Side-chain edits to a minibinder against a Desulfobacterales Hpt domain

The target, an Hpt domain-containing protein from Desulfobacterales, offers a mostly helical site where aromatic and aliphatic side chains lie among charged and polar ones. A binder must cover nonpolar surface while compensating any polar group that it takes out of water.

Target sequence: MKQTITVKSKIKKFIPQFLENTKNDIELLKKSLQAKNYDEIHRNAHSMKGYAKPFGFGYLGELAAQLQQAAKDQAFEDAESLIEELDEYYDNIEIVYS

The starting design is an 83-residue minibinder that meets the site with strands and loops: QEVDVDGLRVRVERSGDVFQVTIRDPDDDERFTFLVEPNETVEYDEDGYYVRIEVKSDSDHIIISIKFRDDDGNVYTIDIRIN

Predicted starting complex, target first:
Amino acid sequence: MKQTITVKSKIKKFIPQFLENTKNDIELLKKSLQAKNYDEIHRNAHSMKGYAKPFGFGYLGELAAQLQQAAKDQAFEDAESLIEELDEYYDNIEIVYS
Amino acid sequence: QEVDVDGLRVRVERSGDVFQVTIRDPDDDERFTFLVEPNETVEYDEDGYYVRIEVKSDSDHIIISIKFRDDDGNVYTIDIRIN
Repeated sequence: MKQTITVKSKIKKFIPQFLENTKNDIELLKKSLQAKNYDEIHRNAHSMKGYAKPFGFGYLGELAAQLQQAAKDQAFEDAESLIEELDEYYDNIEIVYS
Repeated sequence: QEVDVDGLRVRVERSGDVFQVTIRDPDDDERFTFLVEPNETVEYDEDGYYVRIEVKSDSDHIIISIKFRDDDGNVYTIDIRIN
């Protein structure tokens, strides 16, 4: 299902790198999950929560915040489900500039 | 433009009137990203970290002033001049 995100035109130049960083962070999360490295998941989720907000990606930030908590709790199944949802969300992003 | 102060890495990128400021704490692998406009101040005070970023326009120069305190209490003060 497509996820339409409205982004301010004045930050358009930053968006390609933001998307690449987000993809790379999701791939790192997948590796960290397989290694059960919850400290790494926690740090990465915290970073993603932080950069999602100023770029206007509220749902990305919500998922990242939930993942940060799941990592703190060492809740493998919750973290796995959230990372899968992050991956699906990313693949379905459609950006509209305002 | 990138500045390294005692291992703290600060990167500033500009798009028109918007500055993206990225701060990387190498000790904890924590990354912070801010979007700041001229004459704007942003503050972050969570999880034991403090960040204050001010962008001031002075004649033909823009100065980005950054104060960063890590979770160990180390304080960094960085000024970056943009022409």

All structures here are predicted, and each effect on binding is a computational judgment of the modelled interface, not a measurement.

At the start, binder Ser15, Val18, Gln20 and Leu35 gather around target Phe14, and binder Glu37 pairs with target Lys10. Binder Arg31 reaches target Asp25, Asn44 and Ser47, while binder Glu30, Tyr44 and Asp47 hydrogen-bond to target His46. Each design is made from, and compared with, the best one so far, called the parent.

Design 1. With F32Y, the binder is predicted to hold the target more loosely. Binder Phe32, on strand 4, only grazes target His46, and with tyrosine there the complex cannot be modelled reliably. The added hydroxyl may be hard to accommodate in these surroundings, but no contact shows why. The edit is dropped.

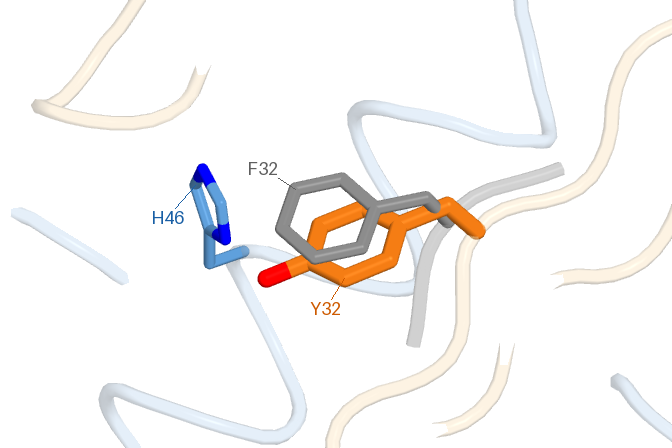
F32Y beside target His46, with the old side chain in gray, the new one in orange and the target in blue. These views use one predicted model apiece and draw its polar contacts as dashes; the text follows the consensus of the predictions, so the two can differ.

Design 2. The predicted effect of E46D and D58Y on binding is favorable. On strand 5, binder Glu46 hardly reaches target Lys49, whereas the shorter Asp46 forms a salt bridge with it, and neighboring binder Asp47 settles against target His46. Position 58, on strand 6, has no lasting contact before or after. A better-placed carboxylate is the likely explanation, although the edits are not separated. Both are carried forward.

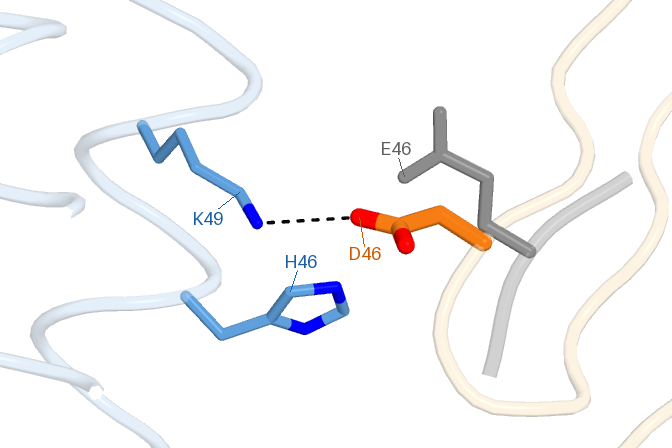
E46D with target His46 and Lys49.

Design 3. The variant with D29R and E37D shows a loss in computed affinity. Both are loop edits. Binder Arg29 rests against target Arg43 as Asp29 does, but now brings positive charges together. Binder Asp37 keeps the salt bridge to target Lys10 with less reach, and binder Arg31 stops packing against target Ser47. Either repulsion or the shorter acid could be responsible, and the parent stays.

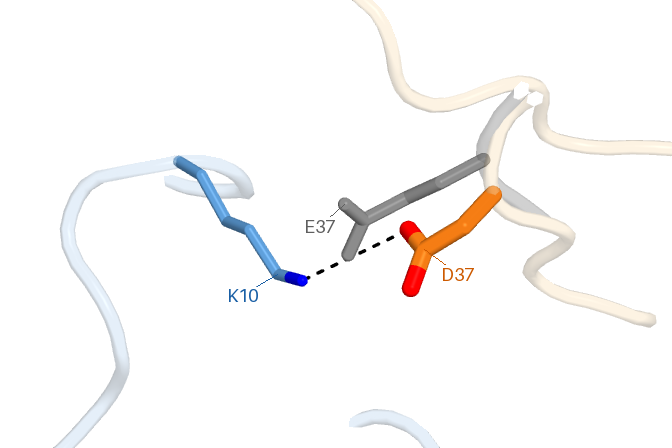
E37D with target Lys10.

Design 4. The binder with F32Y and N74K is a weaker predicted hit than the parent. Tyr32 lacks even the light contact of Phe32 with target His46, and position 74, on strand 8, engages the target in neither form. Hydrogen bonds from binder Arg31 to target Asn44 and from binder Asp47 to target His46 disappear. Together with design 1, this suggests that tyrosine unsettles this version of the interface. Neither edit is kept.

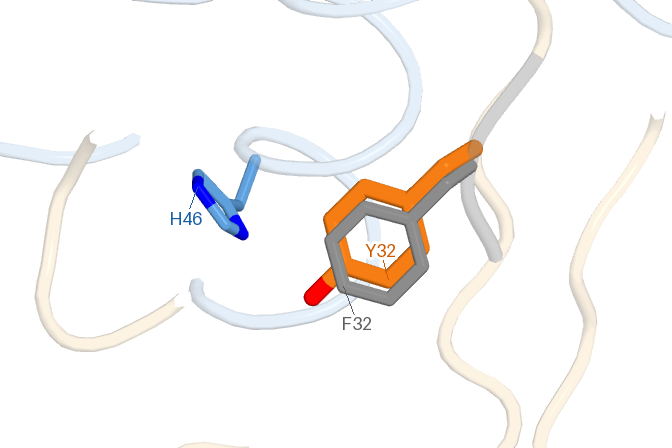
F32Y with target His46.

Design 5. With D46R, the binder is expected to bind far more loosely. The edit replaces the acid paired with target Lys49 by a long, positive side chain, and no dependable bound arrangement emerges. Exchanging attraction for repulsion plausibly explains the result, and Asp46 stays.

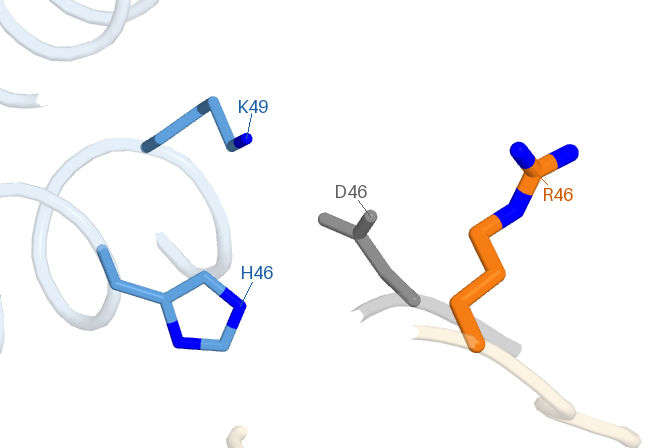
D46R with target His46 and Lys49.

Design 6. The computed effect of D29R and E30I on binding is favorable. Binder Arg29 still lies near the like charge of target Arg43, but gains a salt bridge to target Glu40 and packing against target Leu28. Position 30 trades the glutamate's contacts with target Arg43 and His46 for packing against target Asn21 and a backbone hydrogen bond to target Ser47. Binder Asp25 and Asp27 now pair with target Arg43, while binder Arg31 gives up its polar contacts. Since D29R also appears in design 3, its value seems to depend on the accompanying edit, and here the loop's acids may offset the repulsion. This design becomes the parent.

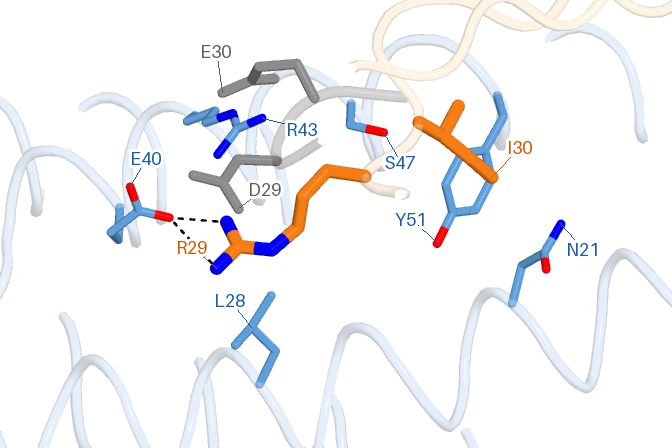
E30I and D29R, with the old binder laid onto the new pose, among target Asn21, Leu28, Glu40, Arg43, Ser47 and Tyr51.

Design 7. Variant D25Q shows a loss in predicted affinity. Binder Asp25 forms a salt bridge with target Arg43, whereas neutral Gln25 finds no stable partner, and the bridge from binder Asp27 goes too. These loop acids appear to hold the arginine cooperatively. The parent is retained.

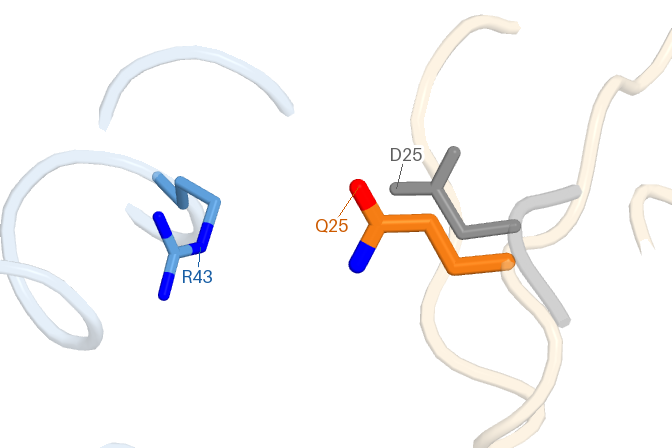
D25Q with target Arg43.

Design 8. The binder with E13L, S15R and I30V is predicted to be a far weaker hit than the parent. On the parent's strand 2, Glu13 brushes target Phe14 and Ser15 sits against target Lys13 and Phe14, while loop residue Ile30 meets target Asn21 and Ser47. The variant cannot be placed with confidence. Arginine may be too large for the serine's space and repelled by target Lys13, but the other edits could contribute. All are discarded.

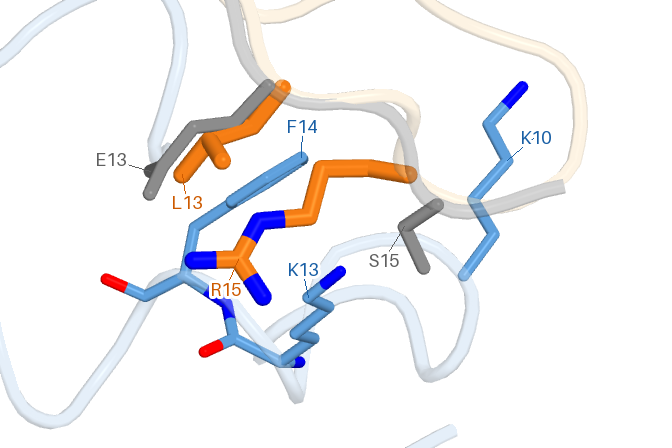
S15R and E13L, with the variant laid onto the earlier design's pose, near target Lys10, Lys13 and Phe14.

Design 9. With R14F, Q20M and R29K, modelled binding is looser. Binder Phe14 loses the backbone hydrogen bond that Arg14 makes to target Lys13, while binder Met20, on strand 3, preserves packing against target Phe14. Binder Lys29 leaves target Leu28, Glu40 and Arg43 for target Asp25, Asn44 and Ser47. Binder Thr33 gains contacts, but binder Asp47 loses hydrogen bonds to target His42 and Gln68. The gains apparently do not repay the losses, and the parent stands.

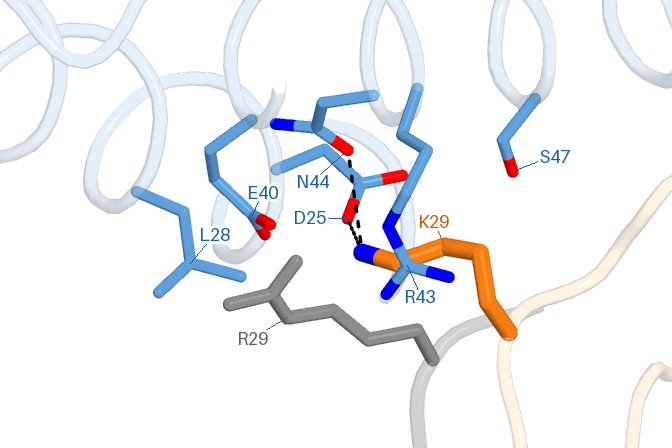
R29K with target Asp25, Leu28, Glu40, Arg43, Asn44 and Ser47.

Design 10. The predicted effect of Q20R, D25N and D46G is strongly detrimental. In the parent, Gln20 lies against target Phe14, Asp25 pairs with target Arg43, and Asp46 by now only skims target Lys49. The variant yields no reliable complex. Removing acids and adding a base probably suits this basic surface poorly, and glycine may also loosen strand 5. None of the edits is kept.

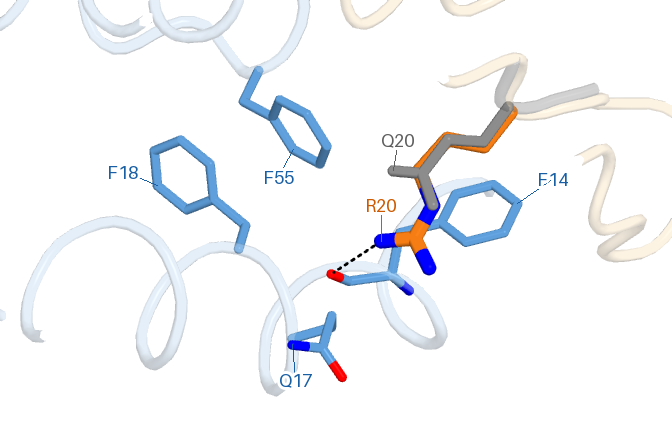
Q20R with target Phe14, Gln17, Phe18 and Phe55.

Design 11. Variant R31L shows a gain in computed affinity. Having lost its polar partners in design 6, binder Arg31 merely grazes target His46, and Leu31 likewise touches target His46 and Gly50 only lightly. Further along strand 4, however, binder Thr33 gains a backbone-to-backbone hydrogen bond with target Gly50 and packing against target Phe55. Removing an unpaired charge may let the strand seat better, despite lost contacts with target Asn21, Leu28 and His42. The edit is carried forward.

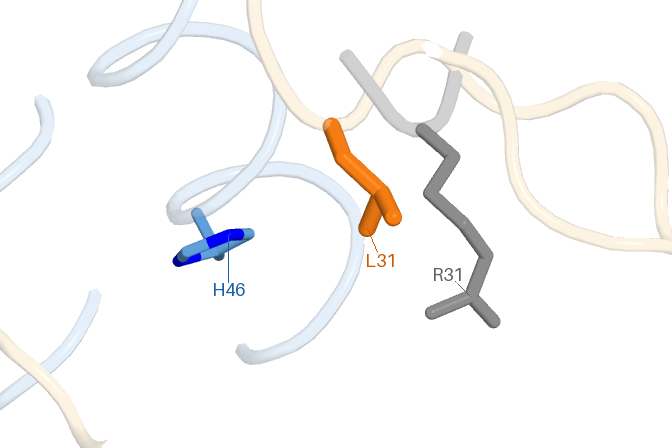
R31L with target His46.

Design 12. The binder with R11E, R14Q and Q20K is predicted to be a hit comparable to the parent. Position 11 stays out of steady contact. Binder Gln14 keeps the hydrogen bond to target Lys13, which uses the backbone and so need not require arginine. Binder Lys20 lies against target Phe14 as glutamine does, presumably through its methylene groups. The parent is unchanged.

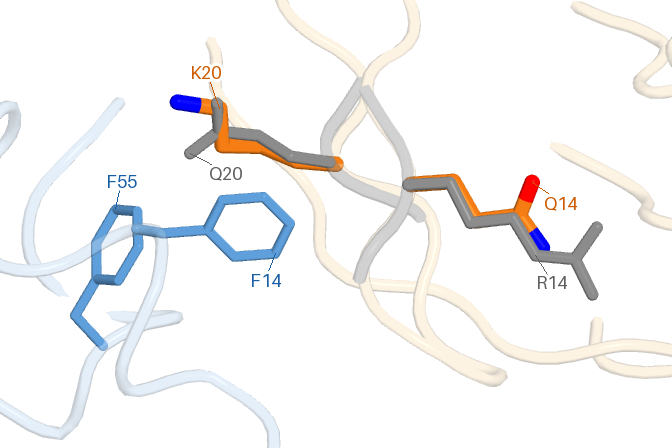
Q20K and R14Q with target Phe14 and Phe55.

Design 13. With Q20K and E37D, the binder is expected to bind more loosely. The edited residues keep their respective contacts with target Phe14 and Lys10, but binder Val18 loses its packing against target Ile11 and Phe14. Because Q20K is tolerated in design 12, suspicion falls on the shorter acid, which may hold its salt bridge at the expense of nearby packing. Neither edit is adopted.

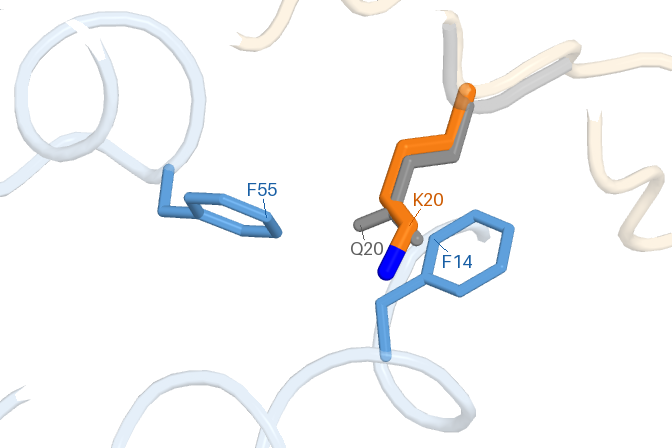
Q20K with target Phe14 and Phe55.

Design 14. The modelled effect of D6G, F32Y and D45E on binding is favorable. Where binder Phe32 only brushes target His46 and Gly50, Tyr32 packs against both. Binder Asp46 regains its salt bridge to target Lys49, and binder Asp47 hydrogen-bonds to target His46. Loop position 6 and strand position 45 make no lasting contact in either form. The contrast with designs 1 and 4 suggests that the altered residues 29 to 31 now accommodate tyrosine, although the accompanying edits may matter too. All three pass into the parent.

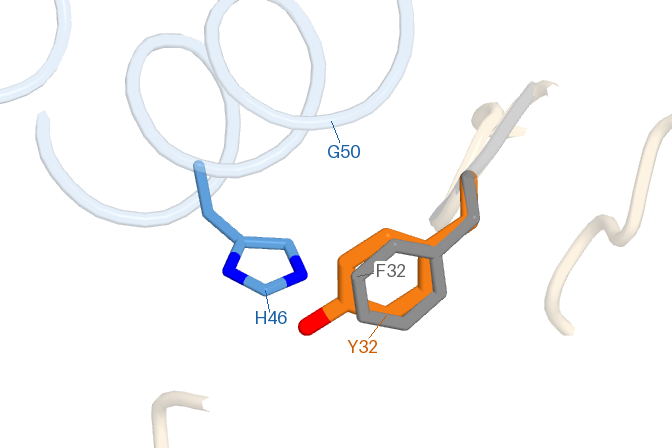
F32Y with target His46 and Gly50.

Design 15. The variant with Q20K and E37D, made on this new parent, shows a large loss in predicted affinity. Binder Lys20 still meets target Phe14, and binder Asp37 still pairs with target Lys10, so the contacts do not explain the loss. Its direction agrees with design 13, and Gln20 and Glu37 stay.

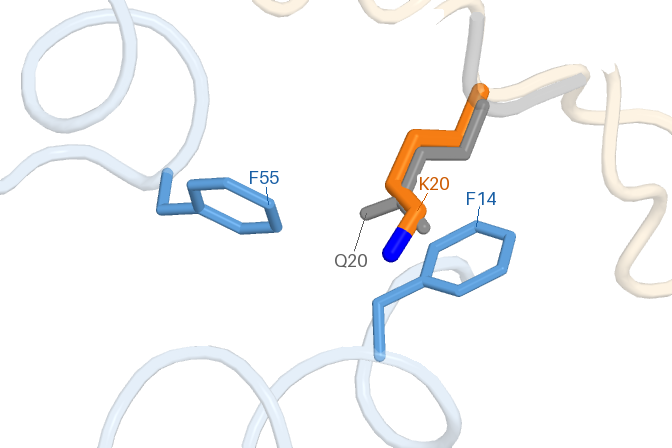
Q20K beside target Phe14 and Phe55.

Design 16. The binder with V3A, Y44L and D60N is a stronger predicted hit than the parent. On strand 5, Leu44 gives up the faint contact of Tyr44 with target Lys53. Position 3, on strand 1, and loop position 60 have no steady contact before or after. Binder Tyr32 gains a hydrogen bond to target His46, suggesting an indirect adjustment that cannot be assigned to one edit. All three are kept.

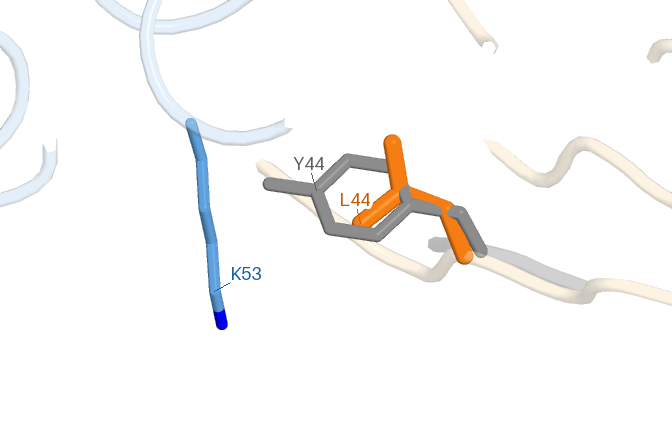
Y44L with target Lys53.

Design 16 is the best overall, with a confidently modelled interface and far better predicted binding than the start. It carries V3A, D6G, D29R, E30I, R31L, F32Y, Y44L, D45E, E46D, D58Y and D60N.

Final sequence: QEADVGGLRVRVERSGDVFQVTIRDPDDRILYTFLVEPNETVELEDDGYYVRIEVKSYSNHIIISIKFRDDDGNVYTIDIRIN

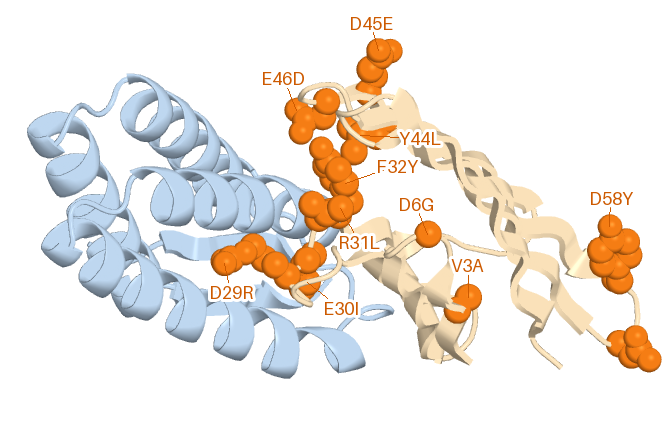
The whole final complex, with the target in pale blue, the binder in pale orange and side chains that differ from the start as orange spheres.

The predictions favor a binder that covers the target's nonpolar patch and places acids against the surrounding basic residues. Hydrophobic Leu35 covers target Ile11, Phe14, Pro54 and Phe55, supported by compact Ser15 and Val18 and by Gln20. On strand 4, Thr33 meets the backbone of target Gly50 and the rings of target Tyr51 and Phe55. The favored acids are binder Asp25 and Asp27 for target Arg43, Asp46 and Asp47 for target Lys49, and the longer Glu37 for target Lys10.

Other predicted preferences depend on context. Binder Arg29, which pairs with target Glu40, is favored alongside Ile30, and nonpolar Leu31 is favored once arginine there has lost its partners. Tyr32, facing target His46, appears in improved designs only after those edits. The predictions argue against neutralizing binder Asp25 or placing a positive charge at position 46. Less certainly, because these edits never occur alone, they also disfavor arginine at position 15 and aspartate at position 37.